# Tyrosines, tryptophan and a mixed surface: mutating an antibody Fv against a NIPSNAP domain

The chemical problem here is a site with two characters. One part is greasy: Trp21, Met25, Ala28 and Ala78 of the target sit on helices and offer little to hydrogen bond with. Beside it, a loop carries Glu67 and Arg69, opposite charges close together in sequence, and Gln74 adds a polar side chain. A binder has to cover the first part and satisfy the second.

The target is a NIPSNAP domain-containing protein from Paenibacillus solanacearum, and the binder is an antibody Fv. Nobody measured binding for this work; the structures and the effects described all came out of a structure prediction model.

Target sequence: MCIVFVEYKIGAEHREAYVSWMRGMQAAHPQMEWYEGTEQPGLFVEIWHGLRGEPYRAMQAARRGEEVRQPEWQGWDAMVPWVPGGKDKIHIWQFEKVK

Starting Fv, heavy then light chain: VH: EVQLQESGPSLVKPSQTLSLTCSVTGDSVTSGRRSWIRKFPGNKLEYMGYIWSDGYTYYHPSLKSRISITRDTSKNQYYLQLNSVTTEDTATYYCASRKGEVWGAGTTVTVSS VL: DIVLTQSPATLSVTPGDSVSLSCRASQSVKYLLHWYQQKSHESPRLLIKYIPVRLSGIPSRFSGSGSGTDFTLSINSVETEDFGMYFCQQARENPYTFGGGTKLEIK

Predicted complex (target, then binder):
């Protein structure tokens, strides 16, 4: 069992555009949970369940602005201008459940 | 700034091959998907096909037997070849890139005897 | 092929009116829908890339909404430069397809 953890900040001036966009992205990806820091406004976390292998690598590439052919990962680079520090501040890690 | 420009004949006879060139400036022809789209009389748009950054091509099924999209990285160009044209291929042809963010000005091609 | 049906075919308005253009898909395209504007003698101009993301440089009076099969392009307070053709295009599956267009004309 694995999860993919995604973490980034969204600039305050971009919050409304980001939330509107992410509602649509989450609806298209029901395996993803979407959270905001309770003590850190503008810090967002995504938890992806079961994302591994080629789909995981495609998601990473799409977030960083690479063109990918998989339709489910199209448009994910729209968030990059909203993140202070750009694509390098979109942190993505895969974790395995500890036995 | 990325710019695309179509070039080629404005008149082609039926049964001949239509050949168009898209010249790319301000970007590498291999830096993303490069597409051909045409607009028929009556404002109907058709996505003809594309060539991807790694050379993978996709063609509309109705055109697959007679279409070819290729590129030349040394000239920074990509090409449309449409064989065995009929009057139904009369259209304005556009090259486009970056998933439709940048279009050429279009070139009108008439297929007539 | 996924068929996109746009309505109305023609929409006549006075500058300052707010309007909504409809695009309906024959099967779900999720958020993978684009909106284009094409004025007379110009190439198409991308307005909305993957609902609801407006491209940089597109006036805020344009907005895209919807998901799945039902989509709307809204123009709040139409300006004289907005008149022309509007097309939706799906990018969910090959072949990519366009709607038949809506002509926005000045009443």
């Amino acid at each position: 069992m694995c999860i993919v953890f995604v973490e980034y900040k969204i600039g305050a001036e971009h919050r409304e555009a980001y939330v509107s966009w992410m509602r649509g992205m989450q609806a298209a990806h029901p395996q993803m949970e979407w959270y905001e820091g309770t003590e850190q406004p503008g810090l967002f976390v995504e938890i992806w369940h079961g994302l591994r292998g080629e789909p995981y690598r495609a998601m990473q590439a799409a977030r960083r602005g690479e063109e990918v052919r998989q339709p489910e990962w199209q448009g994910w680079d729209a968030m990059v201008p909203w993140v202070p520090g750009g694509k390098d501040k979109i942190h993505i890690w895969q974790f395995e459940k500890v036995k | 700034e990325v710019q695309l420009q179509e070039s080629g004949p404005s008149l082609v006879k039926p049964s001949q091959t239509l050949s168009l060139t898209c010249s790319v400036t301000g970007d590498s022809v291999t830096s993303g998907r490069r597409s051909w789209i045409r607009k028929f009389p009556g404002n109907k748009l058709e996505y003809m096909g594309y060539i991807w950054s790694d050379g993978y091509t996709y063609y509309h099924p109705s055109l697959k037997s007679r279409i070819s999209i290729t590129r030349d990285t040394s000239k920074n160009q990509y090409y449309l070849q449409l064989n065995s044209v009929t009057t139904e291929d009369t259209a304005t042809y556009y090259c486009a890139s970056r998933k439709g963010e940048v279009w050429g000005a279009g070139t009108t091609v008439t297929v007539s005897s | 092929d996924i068929v996109l049906t746009q309505s109305p075919a023609t929409l006549s308005v006075t500058p300052g009116d707010s309007v909504s253009l409809s695009c309906r898909a024959s099967q779900s395209v999720k958020y993978l829908l684009h909106w284009y504007q094409q004025k007379s003698h110009e190439s198409p101009r991308l307005l909305i890339k993957y609902i609801p993301v407006r491209l940089s440089g597109i006036p805020s009076r344009f907005s895209g909404s919807g998901s799945g099969t039902d989509f709307t392009l809204s123009i709040n307070s139409v300006e004289t430069e907005d008149f022309g053709m509007y097309f939706c295009q799906q990018a969910r599956e090959n072949p990519y397809t366009f709607g038949g267009g809506t002509k926005l004309e000045i009443k």

Binder residues carry the prefix H: or L: and are counted straight along each chain, not in an antibody numbering scheme. Residues without a prefix belong to the target.

In the starting model, the heavy chain handled the charged loop. H:Trp52 packed on Glu67, Val68 and Arg69, H:Asp54 formed a salt bridge with Arg69, and H:Lys99 packed on Glu67 and hydrogen bonded to Gln74. The light chain covered the helices, with L:Pro52 and L:Val53 on Trp21. This was the first baseline.

## 1. L:Y31L

L:Tyr31 sits in CDR-L1. In the baseline its ring packed on Met25 and Ala28, while its side chain hydrogen bonded to the backbone of Glu72 and Gln74. The mutation put leucine there.

The predicted effect was strongly negative, and the baseline stayed as it was. The model could not settle on a placement for the mutant, so no new contacts can be read. Leucine is greasy enough for Met25 and Ala28 but cannot hydrogen bond through its side chain, which is a likely reason for the loss.

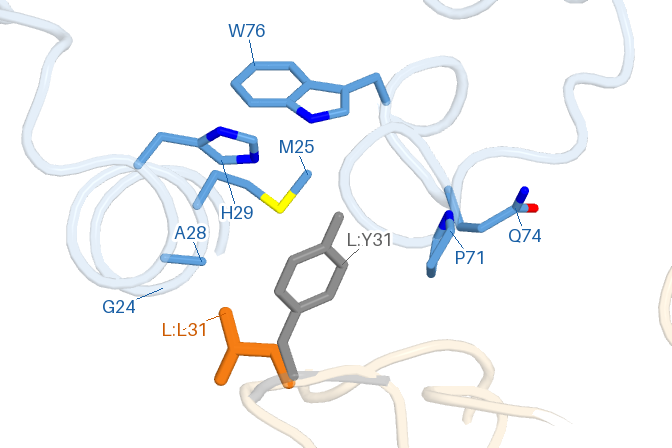
L:Y31L is laid onto the earlier design's pose, with the old side chain gray, the new one orange and target residues including Met25, Ala28 and Gln74 blue. Dashes in these pictures mark polar contacts in a single prediction; a bond that most other predictions lack is treated as absent in the text.

## 2. L:Y31G

The same tyrosine, with the same packing on Met25 and Ala28 and the same hydrogen bonds to the backbone of Glu72 and Gln74, was replaced by glycine.

This mutation was expected to hurt badly, and the baseline did not change. Once more the model gave no trustworthy pose. Glycine has no side chain to pack or to hydrogen bond, so both of tyrosine's roles were probably lost together.

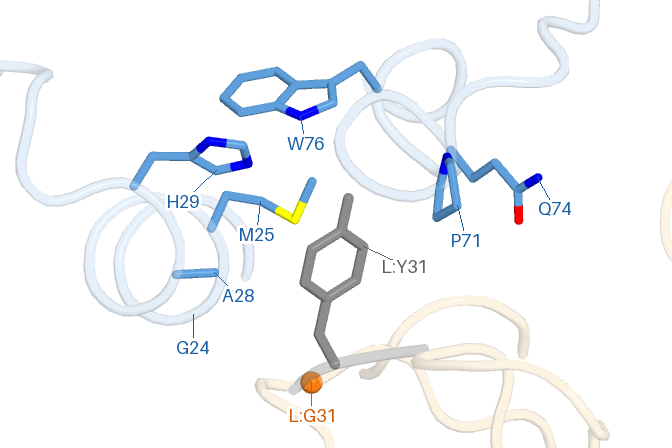
L:Y31G is shown beside the target's Met25, Ala28, Pro71 and Gln74.

## 3. L:Y31H

Histidine came next at L:Tyr31, still against the original baseline. It is aromatic and polar, so on paper it keeps something of both the packing on Met25 and Ala28 and the hydrogen bonding to the backbone of Glu72 and Gln74.

Predicted binding was far weaker, and the baseline was kept. The mutant's position on the target was too uncertain to interpret. Histidine's ring is smaller and more polar than tyrosine's, which may suit the greasy pocket of Met25 and Ala28 less well.

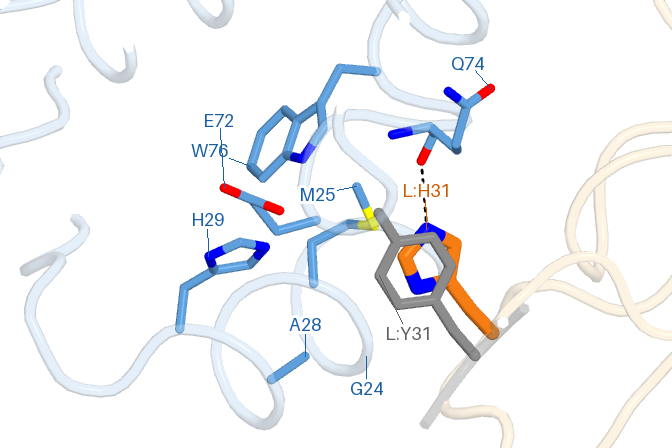
L:Y31H is shown with the target's Met25, Ala28, Glu72 and Gln74.

## 4. L:Y50R

L:Tyr50, in CDR-L2, hydrogen bonded to Gln74 and packed on Gln74 and Gly75. The mutation replaced it with arginine, which is long, flexible and positively charged.

The predicted effect was strongly negative, so the baseline carried on unchanged. No dependable pose emerged to show where the arginine went. Arginine can hydrogen bond, but it lacks an aromatic ring to lay against Gln74 and Gly75, and that is the probable shortfall.

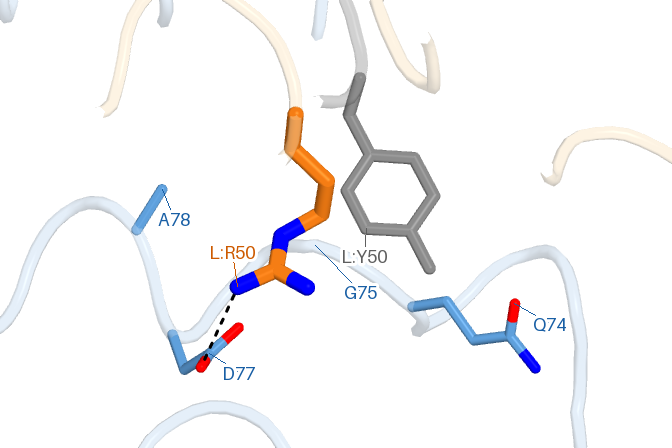
L:Y50R is shown near the target's Gln74, Gly75, Asp77 and Ala78.

## 5. L:Y31M with L:L32V

This mutant changed two neighbors in CDR-L1. L:Tyr31, with the contacts already described, became methionine; L:Leu32, which packed on Pro71 and Gln74, became valine.

Together they were expected to hurt severely, and the baseline stayed put. The model was again unsure how the mutant would sit. Methionine, like leucine, cannot replace tyrosine's hydrogen bonds to the target backbone, which may account for much of the damage, but the pair was never split, so valine's share is unknown.

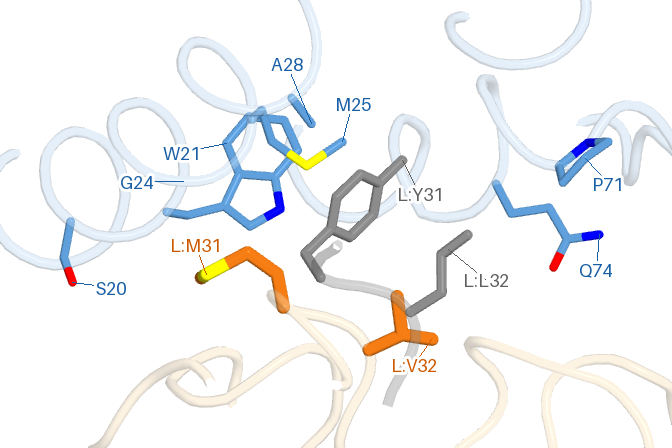
L:Y31M and L:L32V are shown with the target's Trp21, Met25, Ala28, Pro71 and Gln74.

## 6. L:Y50S

Serine was tried at L:Tyr50, the CDR-L2 residue that hydrogen bonded to Gln74 and packed on it and Gly75. Serine keeps a hydroxyl but gives up the ring.

Predicted binding was much weaker, and the baseline was retained. There was no reliable pose to inspect. Since serine is still polar, the likelier problem is size: it is too small to replace the packing.

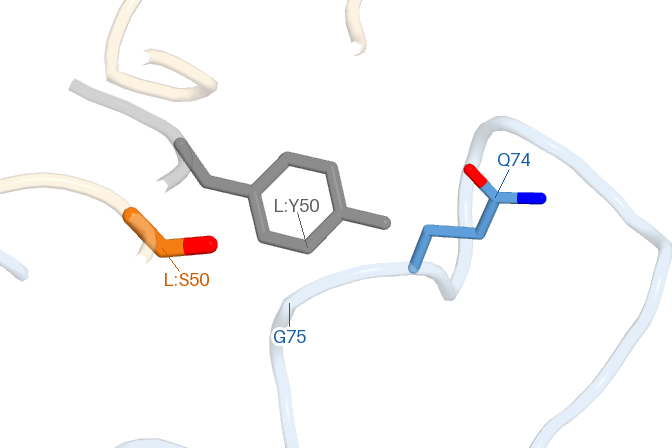
L:Y50S is shown beside the target's Gln74 and Gly75.

## 7. H:Y56V

H:Tyr56, in CDR-H2, packed on Arg69 and made no other listed contact. The mutation replaced it with valine, which is smaller and has no hydroxyl.

The predicted effect was positive, and this mutant became the new baseline. H:Val56 still packed on Arg69. Elsewhere, H:Ser53 gained hydrogen bonds to Glu67 through both its backbone and its side chain, while H:Lys99 gave up its contacts with Glu67 and Gln74 for a salt bridge with Asp77. The improvement probably owes more to these rearrangements than to the Arg69 contact, which persisted; how valine prompted them is not clear.

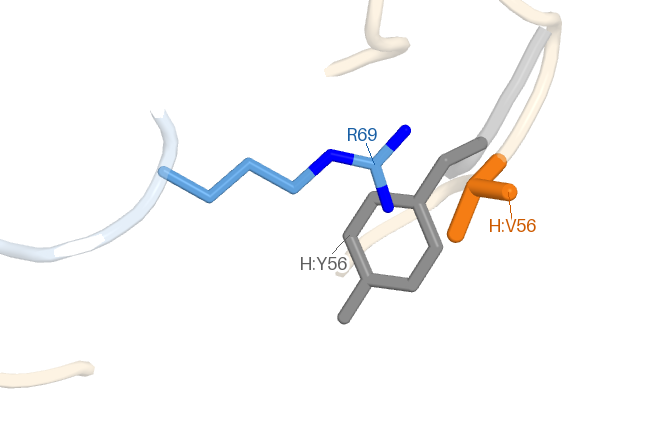
H:Y56V is shown against the target's Arg69.

## 8. H:R33N with L:L32Y

This mutant changed both chains of the new baseline. H:Arg33, in CDR-H1, hydrogen bonded to Glu67 through its backbone and became asparagine. L:Leu32, packed on Pro71 and Gln74, became tyrosine.

The pair was expected to hurt strongly, and the baseline did not move. The model offered no pose worth reading. Tyrosine is much bulkier than leucine and could have crowded the site, but with two mutations at once neither can be blamed.

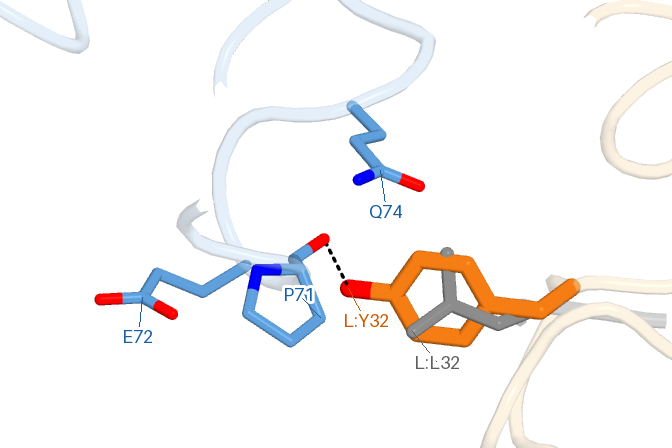
L:L32Y is shown with the target's Pro71, Glu72 and Gln74.

## 9. H:W52L

H:Trp52 sits in CDR-H2, and in this baseline it packed on Glu67 and Arg69. The mutation put leucine in its place.

Predicted binding was far weaker, and the baseline was kept. The mutant's pose was too poorly defined to show what leucine touched. Leucine is also hydrophobic, so the likely loss is tryptophan's broad aromatic surface.

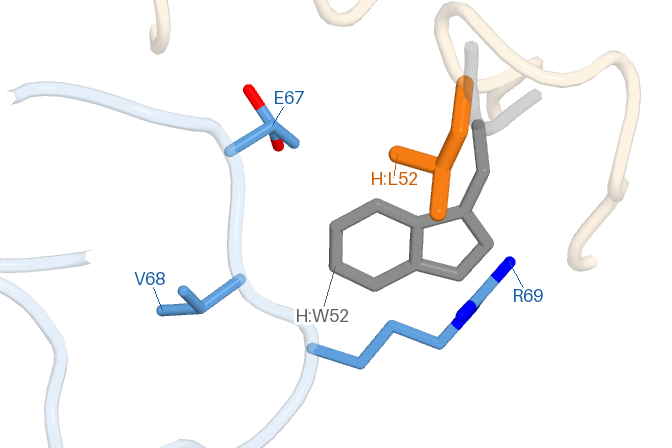
H:W52L is shown beside the target's Glu67, Val68 and Arg69.

## 10. L:Y31H, on the newer baseline

Histidine returned at L:Tyr31, now with H:Val56 in the background. The tyrosine still packed on Met25 and Ala28 and hydrogen bonded to the backbone of Glu72 and Gln74.

The predicted effect was again strongly negative, and the baseline stood. This time a pose could be read, and it had shifted. L:His31 only grazed Trp21 and Met25, H:Ser53 lost its hydrogen bonds to Glu67, and L:Leu32 lost Pro71. New salt bridges, H:Arg33 with Glu67 and L:Lys49 with Asp77, apparently did not compensate. The smaller ring seems unable to hold tyrosine's place.

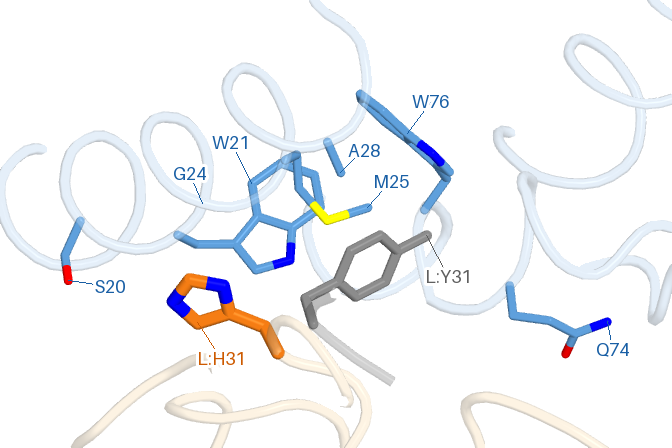
L:Y31H on the newer baseline is shown with the target's Trp21, Met25, Ala28 and Gln74.

## 11. H:R33M

H:Arg33, in CDR-H1, contacted Glu67 through a backbone hydrogen bond. The mutation swapped its charged side chain for methionine.

The mutation was expected to help, and this mutant became the baseline. The backbone hydrogen bond to Glu67 remained, as it can with any side chain that leaves the loop in place. The salt bridge from H:Lys99 to Asp77 disappeared. The contacts do not explain the gain.

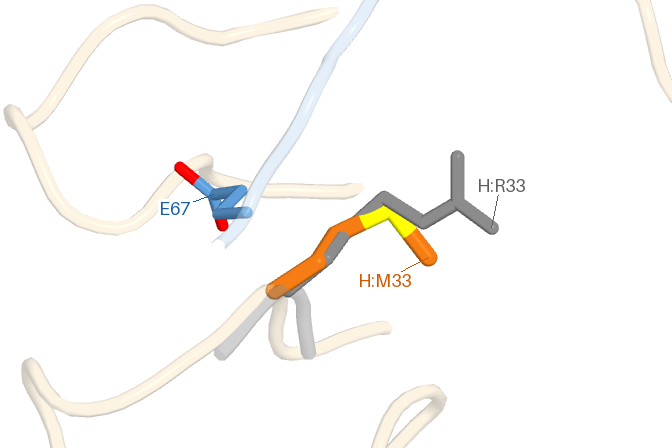
H:R33M is shown next to the target's Glu67.

## 12. H:W52L, on the newer baseline

Leucine was tried again at H:Trp52, now alongside H:Met33. The tryptophan was still packed on Glu67 and Arg69.

Predicted binding was much weaker, as before, and the baseline remained. No firm pose came out of the model. The same reading applies: leucine probably offers too little surface here.

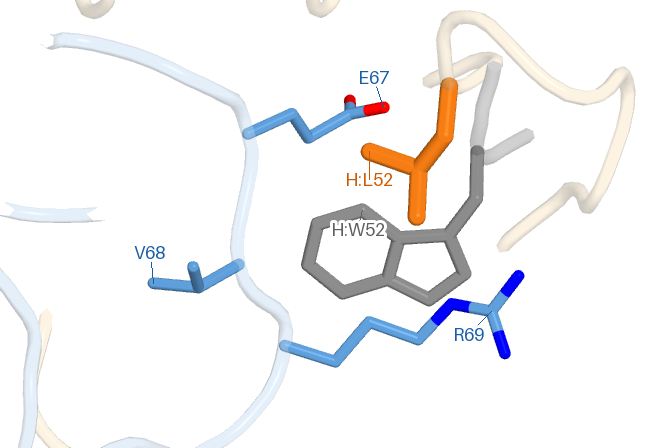
H:W52L on the newer baseline is shown with the target's Glu67, Val68 and Arg69.

## 13. H:G32R

H:Gly32, in CDR-H1, made only marginal contact with Glu67. The mutation introduced arginine, a long positive side chain near a negative target residue.

The predicted effect was neutral, so the baseline was not replaced. H:Arg32 made only slight contact with Gly65 and Glu67, with no salt bridge, while H:Lys99 regained a hydrogen bond to Gln74. Opposite charge nearby was evidently not enough to secure a firm contact.

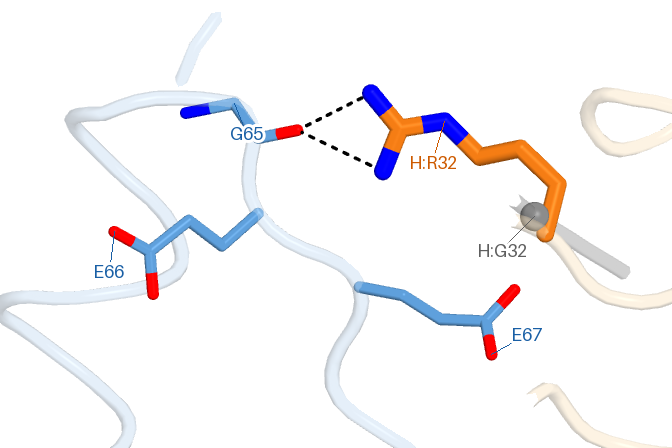
H:G32R is shown near the target's Gly65, Glu66 and Glu67.

## 14. L:L32N with L:A91N

Two light-chain residues became asparagine. L:Leu32, in CDR-L1, packed on Pro71 and Gln74; L:Ala91, in CDR-L3, had no steady contact with the target.

Predicted binding was stronger, and this mutant became the baseline. The side chain of L:Asn32 hydrogen bonded to the backbone of Pro71, and L:Asn91 hydrogen bonded to Gln74. L:Lys30 now packed on Ala28 and L:Arg92 on Glu72. Small polar side chains plausibly suit this stretch, though the two mutations were not tested apart.

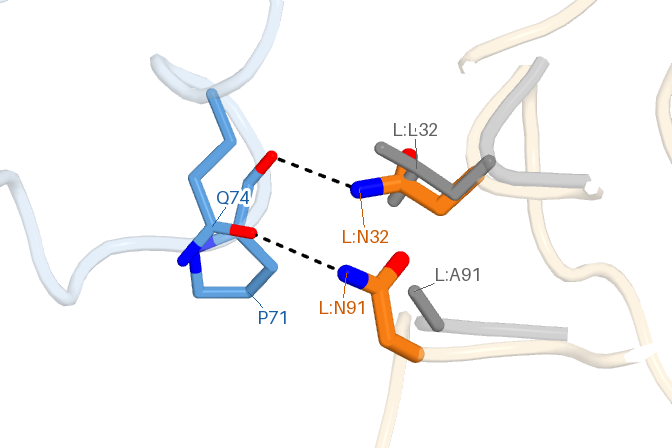
L:L32N and L:A91N are shown with the target's Pro71 and Gln74.

## 15. L:Y31W

L:Tyr31 now hydrogen bonded to the backbone of Pro71, Glu72 and Gln74, and still packed on Met25 and Ala28. The mutation replaced it with tryptophan, which is larger but also aromatic and able to hydrogen bond.

The mutation was expected to hurt badly, and the baseline was unchanged. L:Trp31 packed on Met25, Ala28, His29 and Glu72, but kept only the hydrogen bond to the backbone of Gln74. H:Val56, L:Lys30 and L:Arg92 lost their packing on Arg69, Ala28 and Glu72. The extra bulk probably disturbed the surrounding fit.

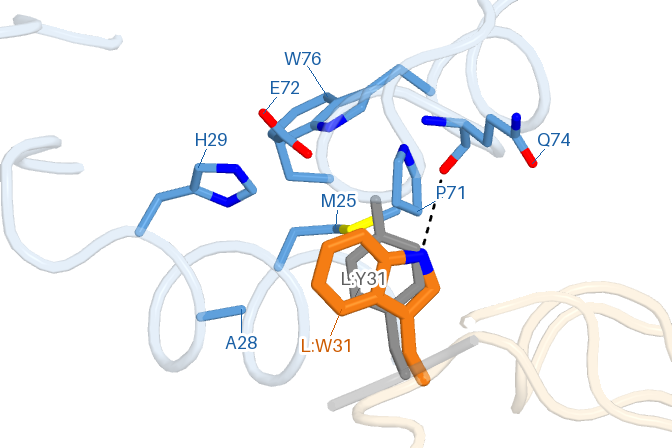
L:Y31W is shown with the target's Met25, Ala28, His29, Glu72 and Gln74.

## 16. H:M33Q with H:V56Y

Two heavy-chain positions changed together. H:Met33, with its backbone hydrogen bond to Glu67, became glutamine; H:Val56, packed on Arg69, went back to tyrosine.

The predicted effect was neutral, and the baseline was kept. H:Gln33 held the backbone hydrogen bond and H:Tyr56 packed on Arg69, which fits the lack of change. Small opposing effects could still be hidden in the pair.

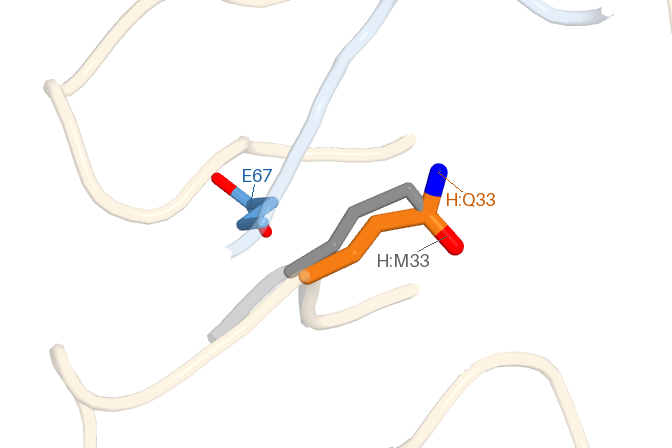
H:M33Q is shown beside the target's Glu67.

## The resulting design

The best design was the mutant from trial 14, carrying H:Y56V, H:R33M, L:L32N and L:A91N. Its predicted binding was far stronger than the starting Fv's, and the model was confident of its interface.

Final Fv, heavy then light chain: VH: EVQLQESGPSLVKPSQTLSLTCSVTGDSVTSGMRSWIRKFPGNKLEYMGYIWSDGVTYYHPSLKSRISITRDTSKNQYYLQLNSVTTEDTATYYCASRKGEVWGAGTTVTVSS VL: DIVLTQSPATLSVTPGDSVSLSCRASQSVKYNLHWYQQKSHESPRLLIKYIPVRLSGIPSRFSGSGSGTDFTLSINSVETEDFGMYFCQQNRENPYTFGGGTKLEIK

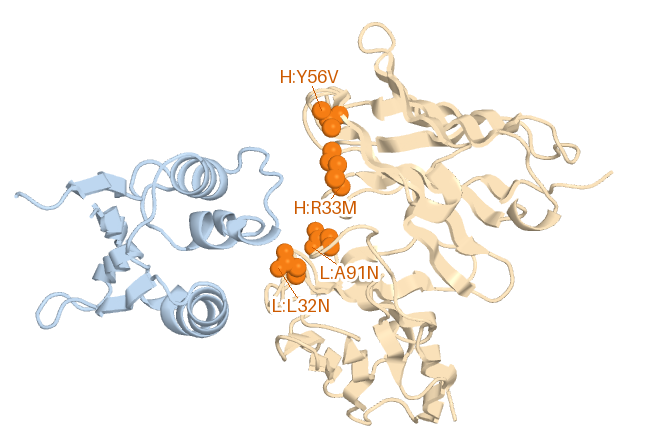
The whole final complex is shown with the target pale blue, the binder pale orange and the side chains that differ from the start as orange spheres.

## What this target wants from a binder

The predictions most clearly favored tyrosine at L:31. Leucine, glycine, histidine and tryptophan were each strongly negative there, as was methionine paired with L:L32V. The position seems to need an aromatic ring of the right size for Met25 and Ala28, plus a side chain that hydrogen bonds to the nearby backbone. Tyrosine was also favored at L:50, where neither arginine nor serine could stand in for it against Gln74 and Gly75.

On the heavy chain, the predictions favored tryptophan at H:52 over Glu67 and Arg69; leucine failed on two baselines. H:Asp54 paired with Arg69 and is worth keeping on charge grounds, though it was never mutated.

Other positions looked more tolerant. At H:33 the backbone made the contact, and methionine was favored over arginine, while glutamine was tested only with H:V56Y. At H:56 valine improved on tyrosine once, yet the return to tyrosine alongside H:M33Q was neutral, so that preference is uncertain. Asparagine at L:32 and L:91 was favored as a pair, with hydrogen bonds to the Pro71 backbone and Gln74; which one matters more remains open.

The predictions advise against trimming the aromatic anchors, enlarging L:Tyr31, or counting on a positive charge near Glu67 to form a salt bridge by itself.